Client: What surface of the target does the binder cover?

Consultant: It covers a face of the beta sheet in the bacterial small ribosomal subunit protein bS6, plus an adjoining loop. The patch is hydrophobic in the middle and charged around the rim. Every structure and every verdict on binding here is a prediction from a modelled interface, not a measurement.

Client: The target sequence is: MRRYETILIAHVDLSEDELSKLIARYEAIVTVQKGILVKVERWGKKKLAYLIRKQARGFYILIDYAGVSAVVNELERNIKIDDKILKFMTVLKAEAVNPAALESEIAEAANKGEKEAPLAAAAEEPATGEDEALPPVPEETDSDAKVEMES

The starting minibinder, 79 residues long, is: GSFSSLSDKEINDIAREGIDLARKLIKGELDPKEVKKAAKKLEKLADKLKDNSKDPQLIDILHQLVALVKEKVAEEEEQ

The two are predicted to dock like this:
């Protein structure tokens, strides 16, 4: 089986409950497809280089998982139809992984009681007045626009 | 028509490196000089993809990652 990472950029307007449900749904897709979920990292709200669907900021999520290509295909199929996801990308992290080694890695992380990087802003609400949304780049035709020329 | 000069593997390796750099930045695992070098390298790789790749979603994500890393470099140099 192969190891993958899928990075997601989600809308920043999601409540904590909505975000948790979104993440849980994608976690379930991996496990239902017989994949191994290694971890999910919440990178938080970040300024975008340019507008995507009128959004100047996005919530970054990284999913680290392993499985056969069917896992990736089903995960991406569900992401593509999710209106809460602005953009996503999947990369191959390793060509061949030992499932037992992955399970040991997951178990070691759980024993340390620290699935997390110490994300500095993780304890408080991210909505603490960081809202100078600037209407940034002029040409915010995203990657699914067919306009190769600016304006 | 022209041929792509980058293989799917090369494209994937560039994207994976971009994610790895961004993760290290988020976790605070890079010093400012390492972040600066990595941002410059990633920017050059993203430009090369733009000239040689037909995958606009990949290019878009890489530019977002480049911007995130460069913003952190600028913040640290102001100190």

How does it sit?

Consultant: The binder's first and third helices lie across the target's I7, I9, W43, M89 and V91. Each round is compared with the reference, the best design so far, and all changes are in the binder.

Client: What does N12F do in the first round?

Consultant: The modelled interface deteriorates. In helix 1, N12 rests against the target's V91 and L92 and hydrogen-bonds to the L92 backbone. Phenylalanine only grazes V91, and its ring cannot make that bond, which probably explains the loss.

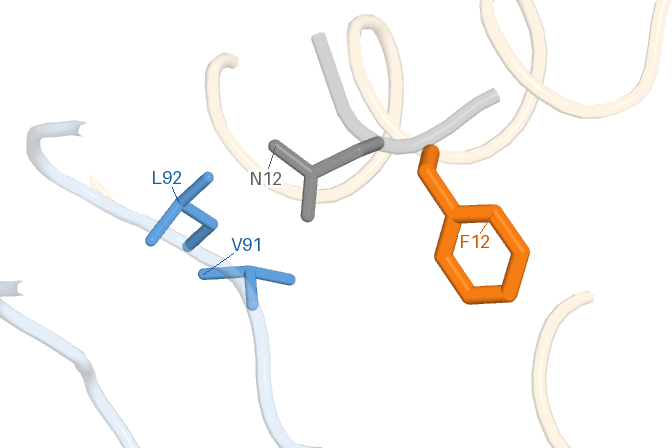
N12F beside the target's V91 and L92, with the old side chain gray, the new one orange and target residues blue. Each close-up shows one of several predicted models, with close polar atoms joined by dashes; some don't hold up in repeat predictions, and the text doesn't count them.

Client: What about N12Y, R16L, R23K and D60E together?

Consultant: They score below the reference. Y12 touches the target's L92 without the backbone bond, and L16 moves from the target's V91 to K93. K23 keeps a salt bridge to the target's E5 but loses the one to E41, while E60 preserves the aspartate's contacts. The missing bond at position 12 is again a suspect, though no change is isolated.

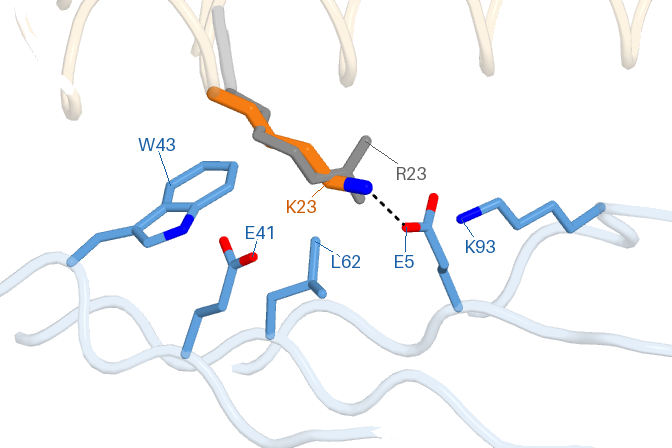
R23K with the target's E5, E41, W43, L62 and K93.

Client: And K9R, A39Y, K44F and A67H?

Consultant: The modelled interface improves, and all four carry forward into a new reference. In helix 3, A67 touched the target's A49, and the larger histidine also reaches L48. R9 in helix 1 and Y39 and F44 in helix 2 make no lasting target contact. Better coverage of the loop is a plausible cause, but the credit belongs to the group.

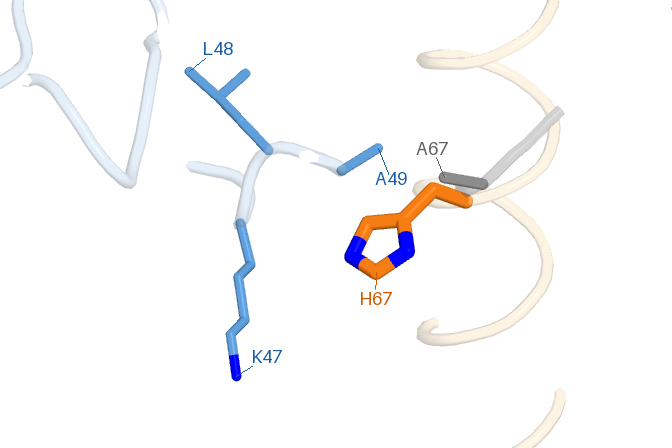
A67H beside the target's K47, L48 and A49.

Client: How do R23K, I26K, D60E and Q64F fare?

Consultant: They score far below the reference. F64 loses the glutamine's hydrogen bond to the target's A49 backbone and meets the target's Y60 instead. E60 keeps its salt bridge to the target's K87 but lets go of Y50. K23 trades the target's E41 for E5, and K26 still touches W43. The binder also repositions, perhaps because its hold on the loop is loosened.

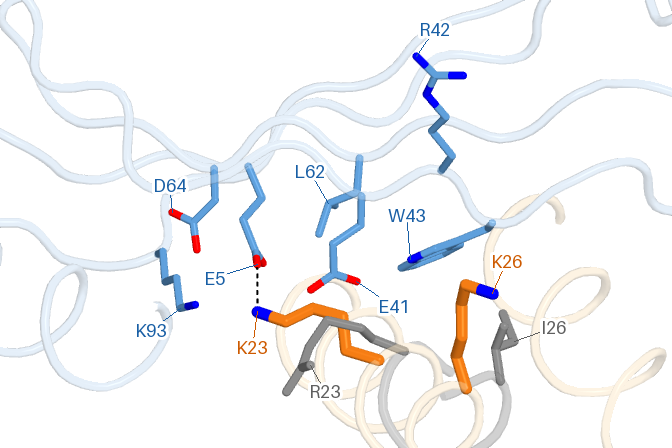
R23K and I26K near the target's E5, E41, W43 and L62.

Client: What happens with R16Y alone?

Consultant: The modelled interface holds level, so the reference stays. Tyrosine keeps the arginine's contacts with the target's V91 and K93 but drops a hydrogen bond to the K93 backbone, which seems dispensable.

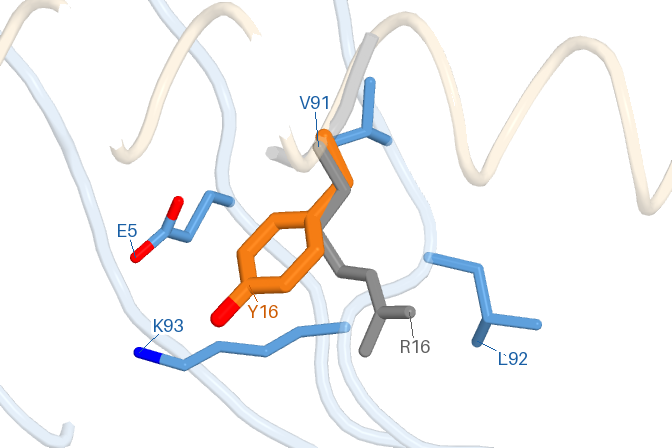
R16Y among the target's E5, V91, L92 and K93.

Client: And reversing the charge with R16D?

Consultant: It also scores level with the reference. Aspartate still touches the target's V91 and K93, despite sitting near the like-charged E5. Elsewhere, the binder's E71 gains a salt bridge to the target's K47. Position 16 appears to accept very different side chains.

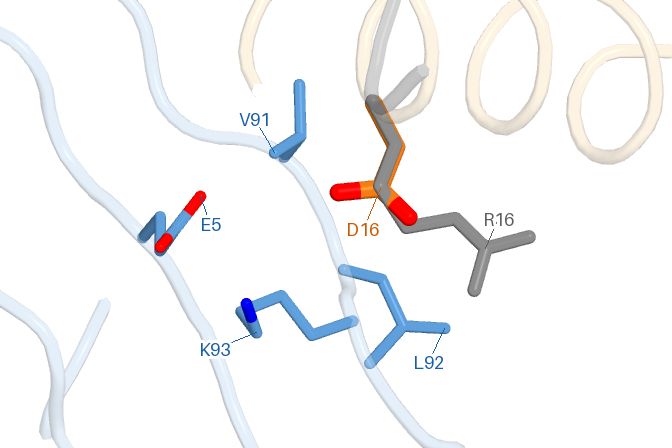
R16D among the target's E5, V91, L92 and K93.

Client: What comes of I26Y, Q57Y, Q64Y and L65M?

Consultant: The set is predicted to diminish binding. Y26 adds hydrogen bonds to the target's K46 and the W43 backbone, while Y57 settles against the target's K87 and M65 against W43. Y64 spreads along the target's loop, swapping the backbone bond at A49 for one at Y50. These added contacts do not explain the decline. The binder sits differently, so the extra bulk may disturb the fit.

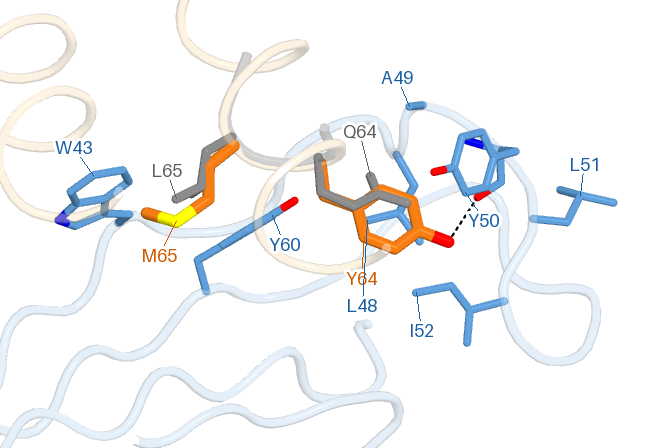
Q64Y and L65M near the target's W43, L48, A49, Y50 and I52.

Client: What about N12Q, A15E, D60S and E71A?

Consultant: The modelled interface deteriorates sharply. Q12 loses its hold on the target's V91 and L92, backbone bond included. S60 still hydrogen-bonds to the target's Y50 but cannot form the salt bridge to K87. E15 puts a charge against the target's hydrophobic M89, A71 gives up a faint contact with the target's K47, and the binder moves. Several of these could contribute.

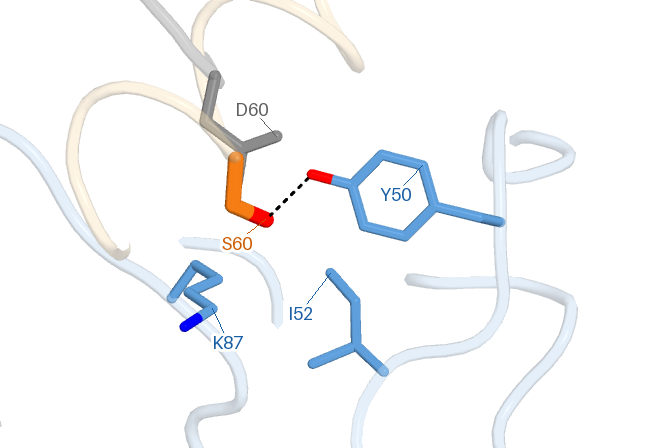
D60S with the target's Y50, I52 and K87.

Client: What does trimming a side chain with R23A do?

Consultant: Predicted binding is about unchanged, and the reference stands. Alanine still touches the target's W43. It loses the salt bridge to the target's E41 but also removes a positive charge near K39, and those effects may cancel.

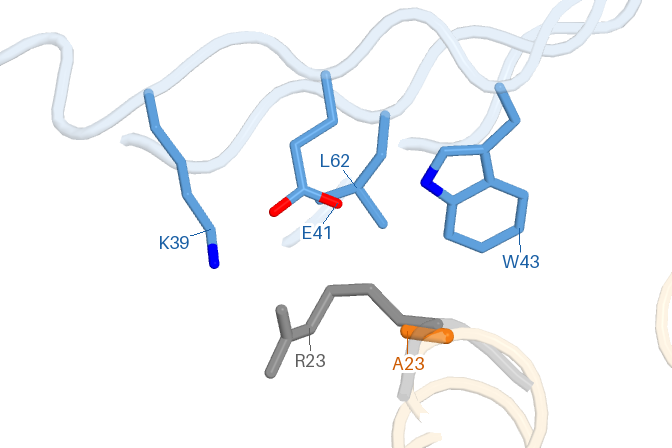
R23A near the target's K39, E41, W43 and L62.

Client: And L58M?

Consultant: It is predicted to boost binding and joins the reference. Both side chains at this helix 3 position lie against the target's M89, so the local contacts do not explain the gain. Flexible methionine may allow a better seating: the binder shifts and its H67 hydrogen-bonds to the target's K47 backbone, although its I19 leaves the target's I7.

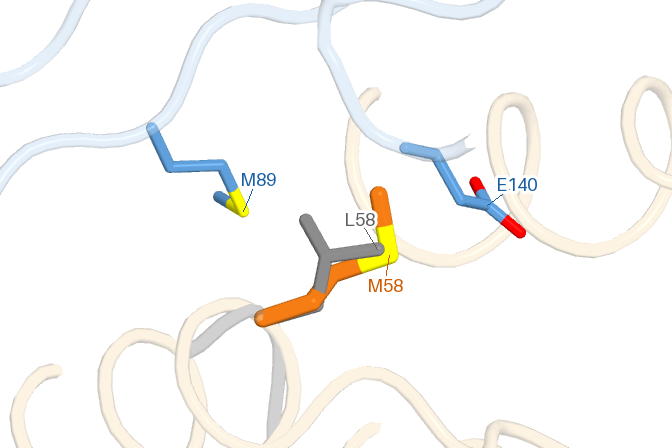
L58M with the target's M89 and E140, the old binder laid onto the new pose.

Client: How about K27H, I61M, H63K and E78A?

Consultant: They score about even with the reference and are not kept. M61 extends the isoleucine's contacts to the target's I7 and K87. H27 replaces a salt bridge to the target's E41 with a hydrogen bond, K63 loses the histidine's contact with the target's Y50, and position 78 stays clear of the target. Gains and losses may offset each other.

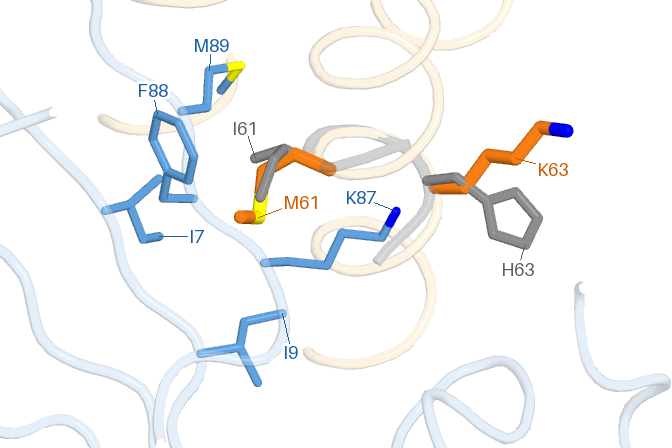
I61M and H63K, with the target's I7, I9, K87, F88 and M89 and the old binder laid onto the new pose.

Client: What does I19L do?

Consultant: The modelled interface improves, making this the reference. In helix 1, isoleucine touched the target's M89 and V91. Leucine keeps M89, leaves V91 and reaches the target's E5, I7 and L62. It branches farther from the backbone, which probably suits this hydrophobic patch. The bond from the binder's H67 to the target's K47 disappears, so it seems inessential.

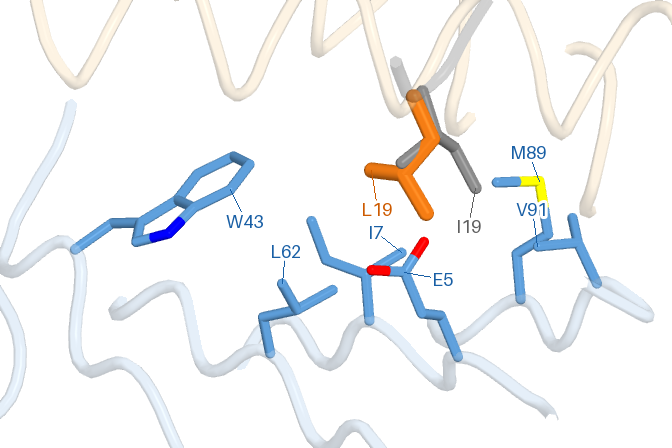
I19L among the target's E5, I7, W43, L62, M89 and V91.

Client: And D47M?

Consultant: The modelled interface is no better or worse. Neither side chain at this helix 2 position engages the target.

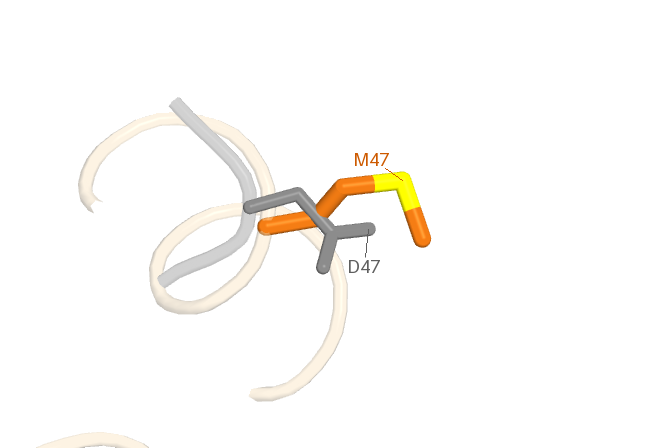
D47M, with no target residue close enough to draw.

Client: What about K41R?

Consultant: It scores on a par with the reference. It keeps a positive charge on helix 2, away from the interface.

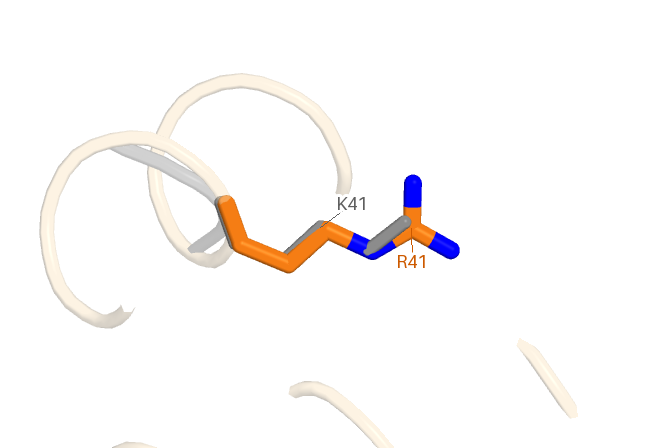
K41R, with the old binder laid onto the new pose and no target residue in range.

Client: And K48L?

Consultant: Predicted binding stays much the same. The added hydrophobic side chain on helix 2 finds no partner on the target.

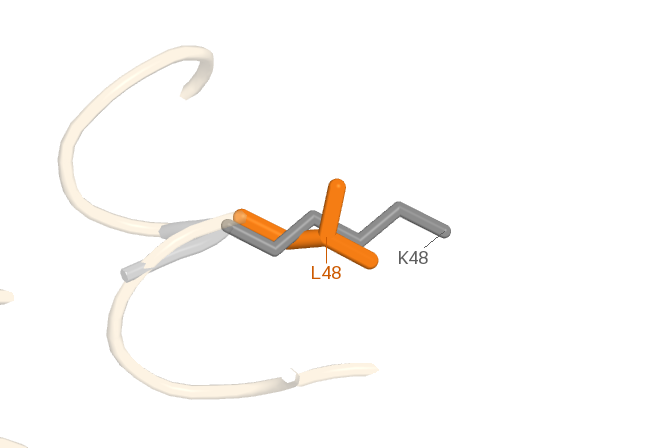
K48L, with no target residue near enough to show.

Client: What follows from E43K?

Consultant: The outcome is level again. The binder's placement changes, but neither charge contacts the target. None of these single helix 2 changes is kept.

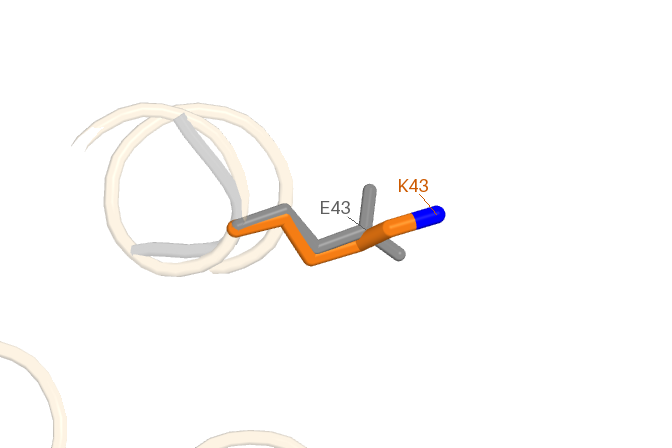
E43K, with the old binder laid onto the new pose and no target residue nearby.

Client: And A15W?

Consultant: It scores below the reference. In helix 1, alanine touched the target's M89, and tryptophan adds I7, V91 and a hydrogen bond to the T90 backbone. However, the binder's L19 loses the target's I7 and M89, and its N12 loses V91. The large ring seems to displace useful neighbours.

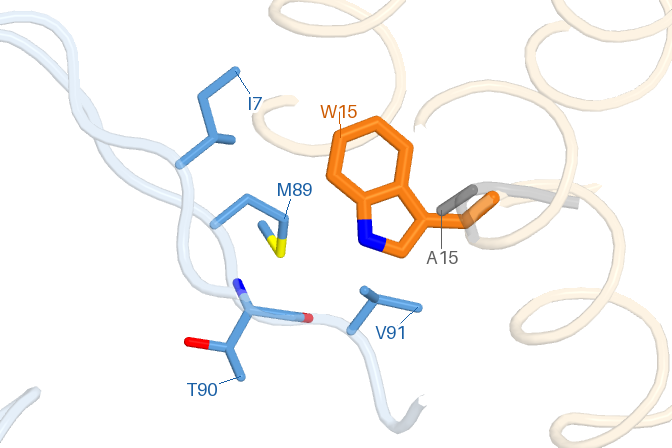
A15W against the target's I7, M89, T90 and V91.

Client: Which design is best overall?

Consultant: The one carrying K9R, I19L, A39Y, K44F, L58M and A67H. It scores far above the start, and its interface is predicted with confidence.

Its sequence is: GSFSSLSDREINDIAREGLDLARKLIKGELDPKEVKKAYKKLEFLADKLKDNSKDPQMIDILHQLVHLVKEKVAEEEEQ

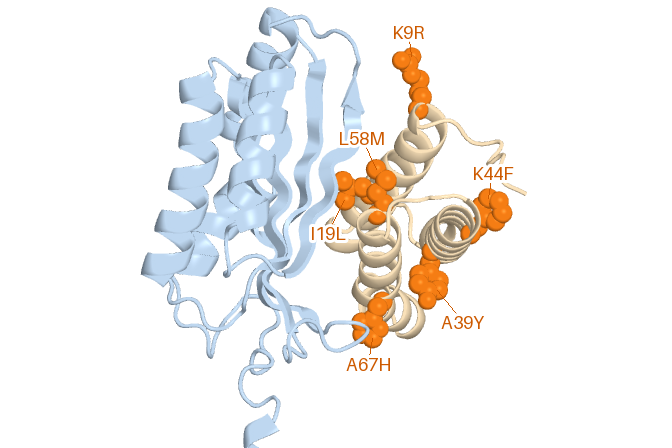
The final complex, with the target pale blue, the binder pale orange and side chains that differ from the start as orange spheres.

Client: So what does this target want from a binder?

Consultant: The predictions favor a close hydrophobic fit over the target's I7, I9, L62 and M89. The binder supplies it with leucine at 19, methionine at 58 and isoleucine at 61, with a small alanine at 15 leaving room. Its I26 and L68 cover the target's W43.

Around that centre, they favor polar anchors: binder N12 to the target's L92 backbone, D60 to the target's Y50 and K87, and Q64 and H67 along the target's L48 and A49. The evidence for positions 60, 64 and 67 comes only from grouped changes.

Binder positions 16 and 23 tolerate the single changes tried, and the single helix 2 changes bring no gain. The predictions argue against aromatic rings at 12 and 15, probably at 64 too, and against bulk that adds contacts by displacing existing ones.